# Point mutations in a minibinder against a Sphingobacteriaceae helix-turn-helix protein

The target is a helix-turn-helix protein from Sphingobacteriaceae, and the sequence used here may represent a single domain of it. Its binding site is largely helical, includes a short loop, and mixes charged side chains with hydrophobic ones.

Target sequence: MDIQIGLKKILKKGFLSSELDFERASIIDRKLRVLIKEHPELTKERDRLRDILVAYEDKHWVNAEITEQQVEESDLAEQIAECENKFNLSRKQSIKAKLKEKGLTQKQLGIILGHTSETYISELINGINPFTLNDLILIHKLLGISMEQLVPTTLNAQTIIKVKNAVVKLNNPKLQIKIEDLVEV

Starting minibinder, 91 residues: GALREAIAVILQAREQGYLVRIIGRDAIRLIFLNEAGNDDEELIRNTVRQMGKYAPINIIYGVVRVFKKYFSNKKILDIIERSAREVERSR

All structures and binding effects described here are computed predictions, and none comes from experiment. Each variant carries one mutation and is compared with the reference, the best design up to that point.

## R25A

Replacing R25 in binder helix 2 with alanine is predicted to be neutral. Neither the starting design nor this variant can be placed reliably on the target, so contacts cannot explain the result. The starting design remains the reference.

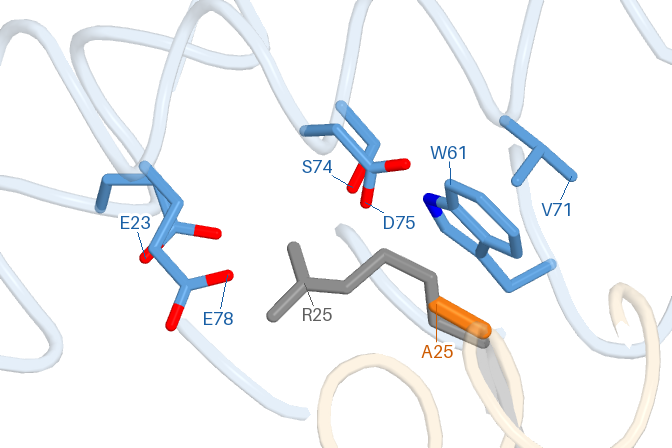
Binder mutation R25A, with the old side chain in gray, the new one in orange, and target residues including W61, V71, D75 and E78 in blue. Dashes in these pictures mark polar contacts in a single prediction; the text counts only contacts that most of the models share.

## Y54Q

Y54Q, in binder helix 3, scores about level with the reference. An aromatic ring gives way to a flexible amide, but the binding mode is uncertain with either residue. The mutation is not retained.

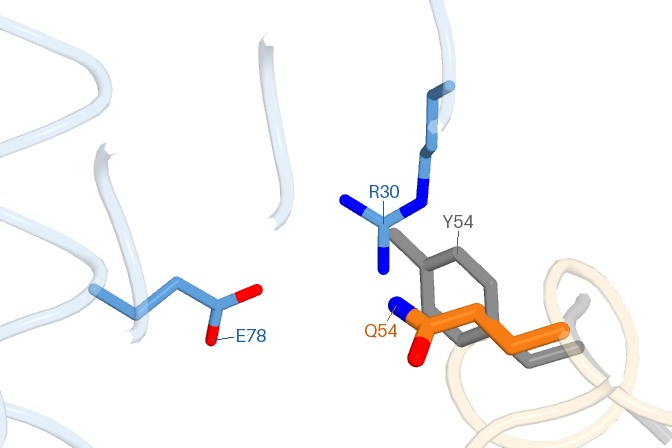
Binder mutation Y54Q with target residues R30 and E78.

## R14M

The predicted effect of R14M, in binder helix 1, is negative. Methionine keeps a long side chain while removing the positive charge. With no dependable model of either complex, the loss cannot be traced to a particular contact, and R14 stays.

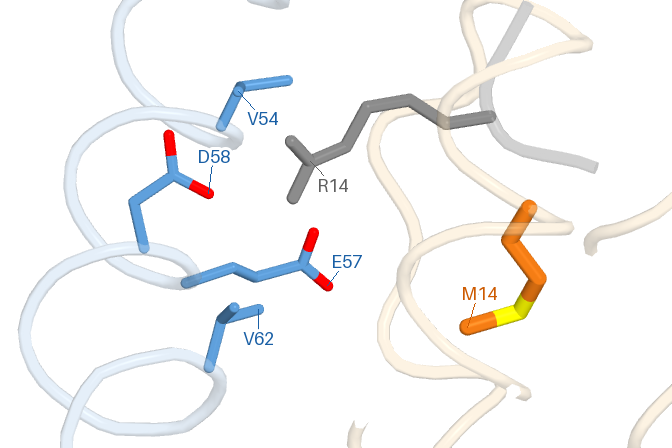
Binder mutation R14M with target residues V54, E57, D58 and V62.

## I22H

I22H, in binder helix 2, is predicted to improve binding by a large margin. The binder, previously of uncertain placement, now adopts a defined position in which H22 lies against target E23 and forms a hydrogen bond with it. Isoleucine has no side-chain donor to offer a carboxylate, so histidine plausibly suits this acidic spot and helps fix the binder's orientation. This variant becomes the reference.

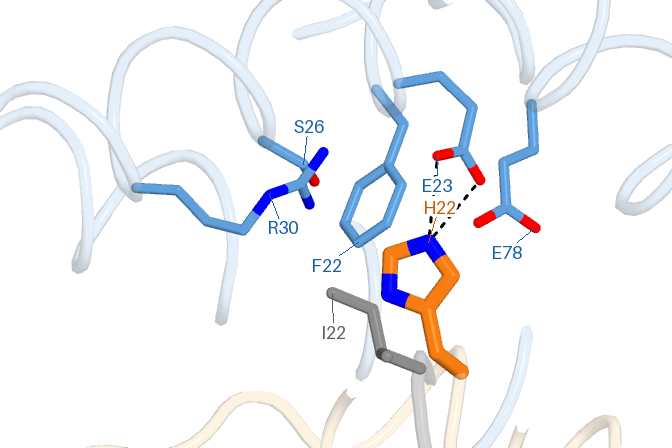
Binder mutation I22H with target residues F22, E23, S26, R30 and E78.

## I28A

Shortening I28 to alanine in binder helix 2 is predicted to be beneficial. Isoleucine rests against target W61, I66 and V71, whereas alanine only grazes I66 and V71. Elsewhere, binder L3 gains contact with target I66, and the backbone hydrogen bond from binder Y18 to target R50 disappears. The branched side chain may crowd this patch, so that trimming it lets helix 1 settle against the target. I28A joins I22H in the reference.

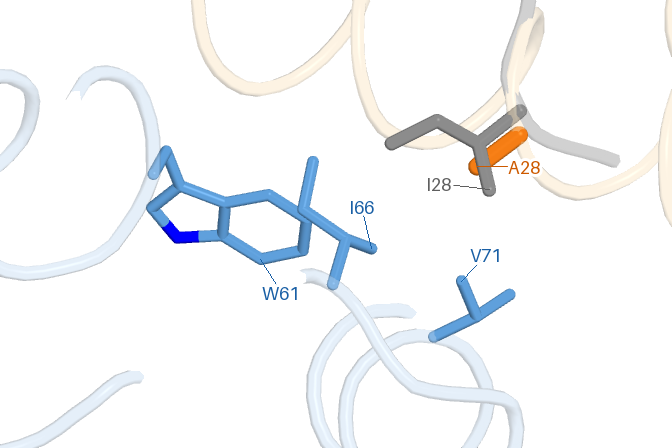
Binder mutation I28A with target residues W61, I66 and V71.

## R29M

R29M, also in binder helix 2, scores below the reference. Methionine preserves the contact with target V71 but gives up arginine's salt bridge to target D75, which gains a hydrogen bond from binder Q50. The lost charge pair may contribute, although this variant cannot separate that loss from effects of methionine itself. R29 is kept.

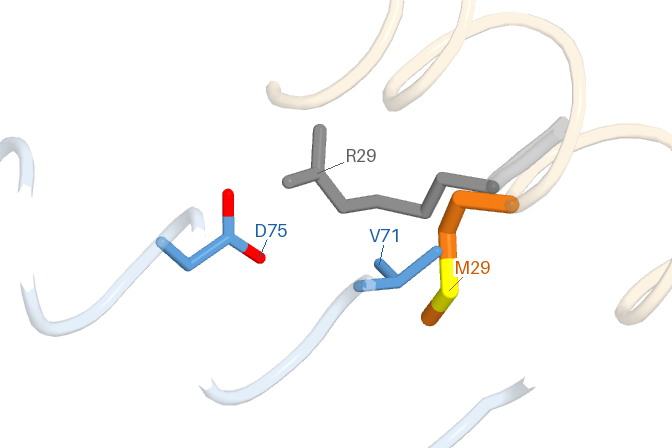
Binder mutation R29M with target residues V71 and D75.

## L19F

L19F, in the loop between binder helices 1 and 2, is predicted to impair binding. Leucine contacts target L53 and E57, and phenylalanine additionally reaches target F22, D29 and R50. Binder V20 and R21 also gain contact with target V62 and E23, respectively. These gains do not explain the decline, though a large nonpolar ring might fit poorly among charged side chains. The reference keeps L19.

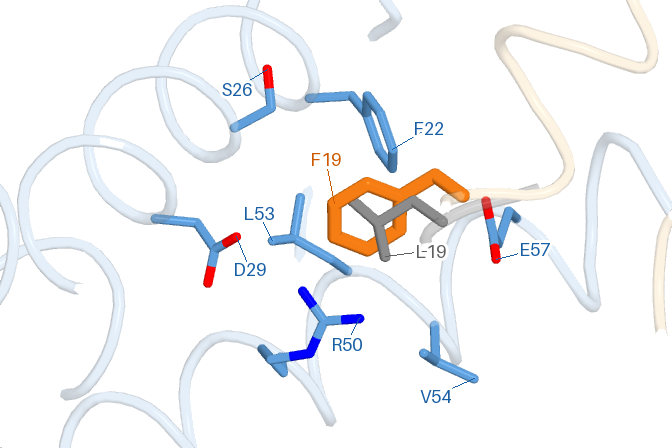
Binder mutation L19F with target residues including F22, D29, R50, L53 and E57.

## Y18V

In the same binder loop, Y18V has essentially no predicted effect. Tyrosine and valine each make only marginal contact with target R50, which suggests that this side chain contributes little to the interface. Binder Y54 loses its packing against target E78 without an evident penalty. The mutation is not carried forward.

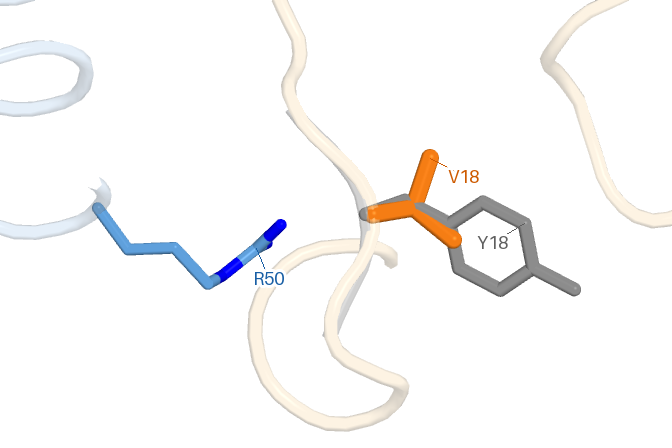
Binder mutation Y18V with target residue R50.

## G24I

For G24I, in binder helix 2, the predicted effect is positive. Glycine makes no persistent contact with the target, while isoleucine sits against target W61. Covering part of the indole ring with an aliphatic side chain is a likely source of the gain, and replacing glycine may also steady the helix. The reference now carries I22H, G24I and I28A.

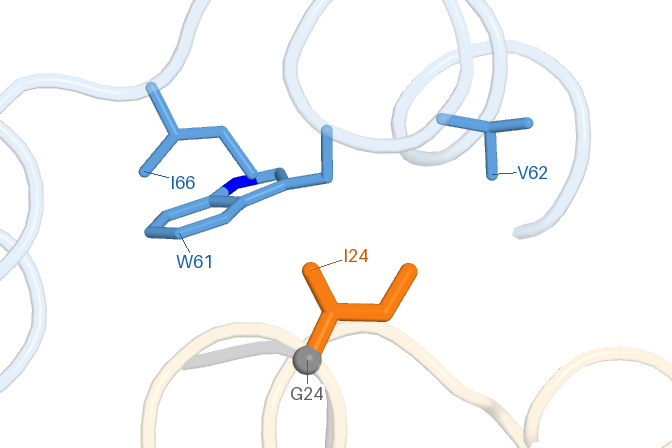
Binder mutation G24I with target residues W61, V62 and I66.

## R4K

The conservative mutation R4K, in binder helix 1, is predicted to be neutral. Arginine donates hydrogen bonds to the backbone of target V62 and A64, whereas lysine finds no lasting partner. These bonds appear dispensable, perhaps because water can satisfy the same backbone groups. The reference is unchanged.

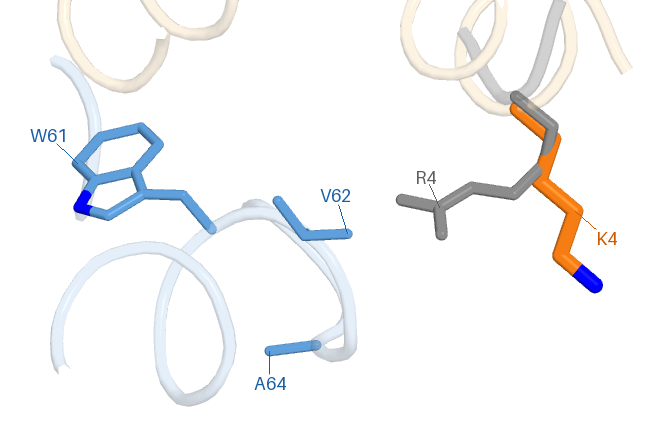
Binder mutation R4K with target residues W61, V62 and A64.

## R29L

With R29L in helix 2, the binder scores about the same as the reference. Like methionine, leucine maintains contact with target V71 and loses the salt bridge to target D75. Loss of that bridge is therefore unlikely to be the whole explanation for R29M. Side-chain shape could matter, as could the presence of I24 in the newer reference, but the contacts do not settle the question. R29 remains in place.

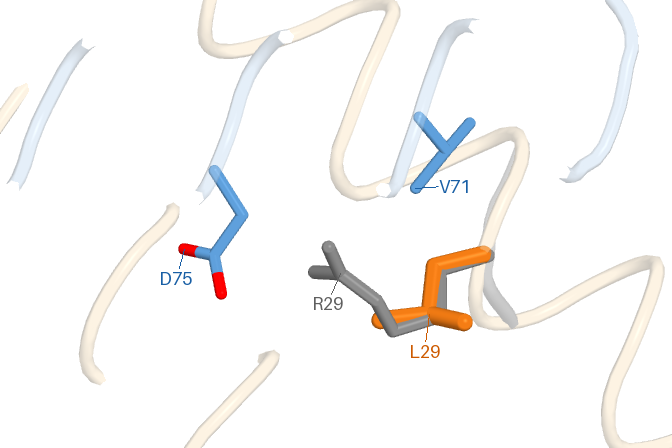
Binder mutation R29L with target residues V71 and D75.

## R25Y

R25Y, in binder helix 2, is predicted to be deleterious. Arginine lies along target W61 and V71 and forms salt bridges with target D75 and E78. Tyrosine contacts W61, V71 and D75 without the charge pairing, and binder R29 loses its contact with V71. A rigid, neutral ring probably suits this acidic edge less well. The neutral R25A result comes from a binder with no defined placement, which may have had no such bridges to lose. R25 is retained.

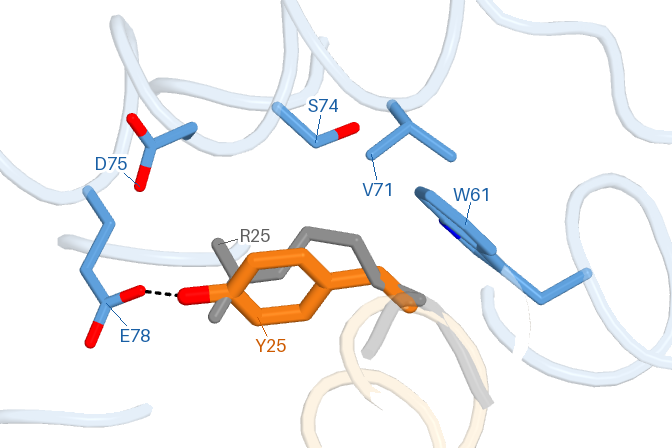
Binder mutation R25Y with target residues W61, V71, S74, D75 and E78.

## I24L

I24L scores neither clearly above nor clearly below the reference. Both isomers reach from binder helix 2 to target W61, suggesting that an aliphatic group of this size matters more than its branching. The reference keeps isoleucine.

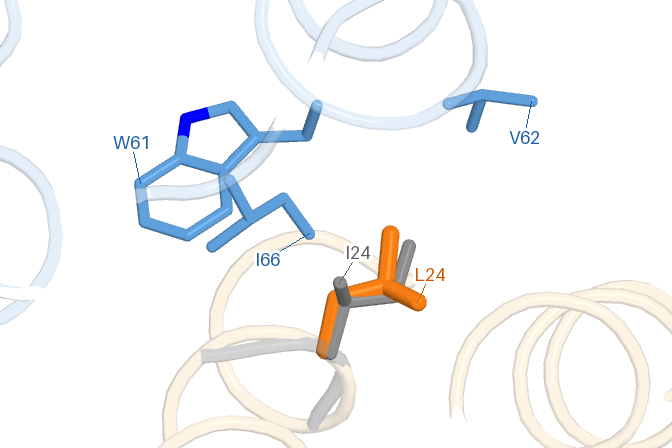
Binder mutation I24L with target residues W61, V62 and I66.

## V20Y

The binder loop mutation V20Y is predicted to impair binding. Valine contacts target E57 and also bonds to it through a backbone hydrogen bond. Tyrosine stays against E57, reaches target V62 and hydrogen-bonds to target D58, but the backbone bond is lost.

The change also affects its neighbors. Binder Y18 regains its backbone hydrogen bond to target R50, while binder R14 loses its salt bridge to E57 and binder L19 loses contact with R50. The larger residue may shift the loop and disrupt the network around E57. V20 stays.

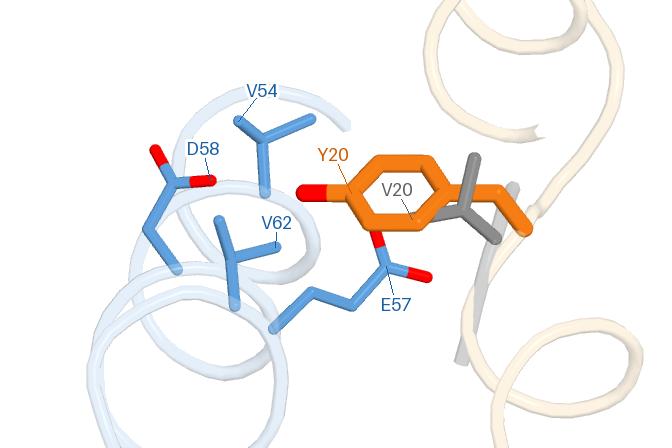
Binder mutation V20Y with target residues V54, E57, D58 and V62.

## R14F

R14F, in binder helix 1, scores below the reference. Arginine's salt bridges to target E57 and D58 are exchanged for a nonpolar contact between phenylalanine and target V54. Together with R14M, this points to a preference for positive charge over hydrophobic bulk at this position. The mutation is not adopted.

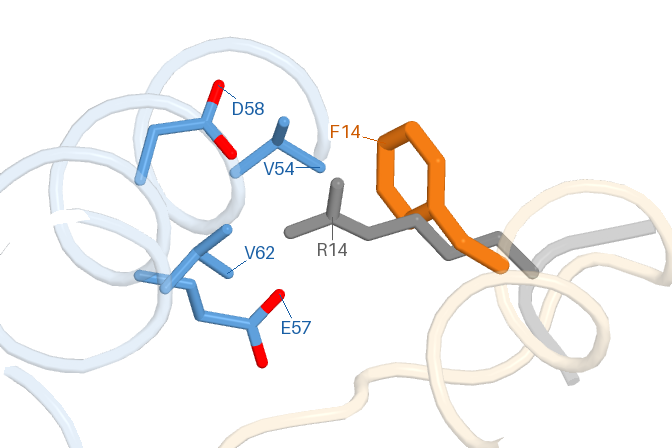
Binder mutation R14F with target residues V54, E57, D58 and V62.

## Y54M

Y54M, in binder helix 3, is predicted to be neutral. Tyrosine leans against target E78 and hydrogen-bonds to it, whereas methionine only brushes target R30. The tyrosine seems to add little, consistent with Y54Q, possibly because binder R25 and Q50 also engage E78. The reference keeps Y54.

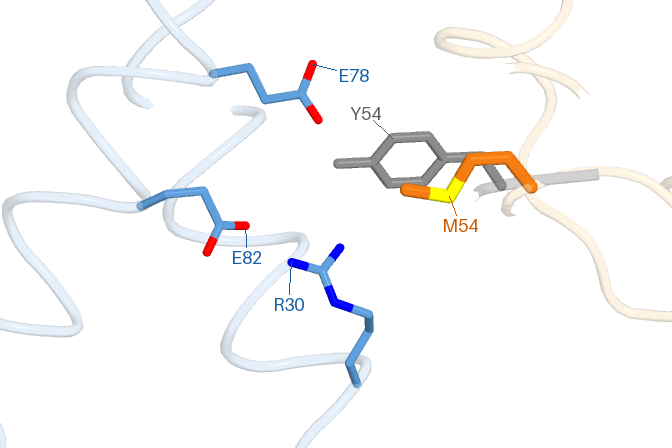
Binder mutation Y54M with target residues R30, E78 and E82.

## The design combining I22H, G24I and I28A

The best design in the series carries I22H, G24I and I28A, all in binder helix 2. It scores far above the starting design, and its interface is modelled with confidence.

Final sequence: GALREAIAVILQAREQGYLVRHIIRDAARLIFLNEAGNDDEELIRNTVRQMGKYAPINIIYGVVRVFKKYFSNKKILDIIERSAREVERSR

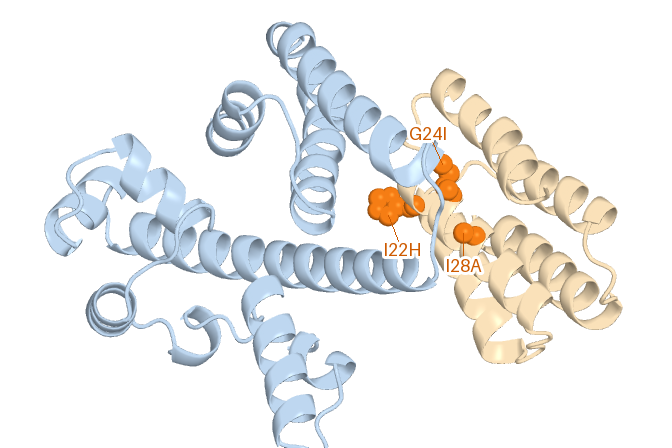
The whole final complex, with the target in pale blue, the binder in pale orange, and the mutated binder side chains H22, I24 and A28 as orange spheres.

## What the target wants from a binder

The predictions favor a binder that answers the target's acidic residues with hydrogen-bond donors and positive charge. The clearest preferences are histidine at binder position 22, facing target E23, and arginine at positions 14 and 25, facing target E57 and D58 and target D75 and E78, respectively. Binder R21 also looks central, pairing with target E19 and E23 and contacting target F22, E57, W61 and S74, although no variant tests it.

On the hydrophobic patch formed by target W61, V62, I66 and V71, the predictions favor side chains sized to the available space: isoleucine or leucine at binder position 24, but the smaller alanine at position 28. Binder L3, I7, L11 and F32 add untested nonpolar contacts in this region. Binder positions 4, 18 and 54 tolerate the replacements tried, and position 29 accepts leucine in place of arginine, though methionine is disfavored.

The main changes to avoid are hydrophobic replacements for binder R14 or R25 in the docked interface, and aromatic residues in place of binder L19 or V20. In that loop, the predictions favor compact aliphatic side chains and an intact network around target E57, even though larger rings reach more of the target.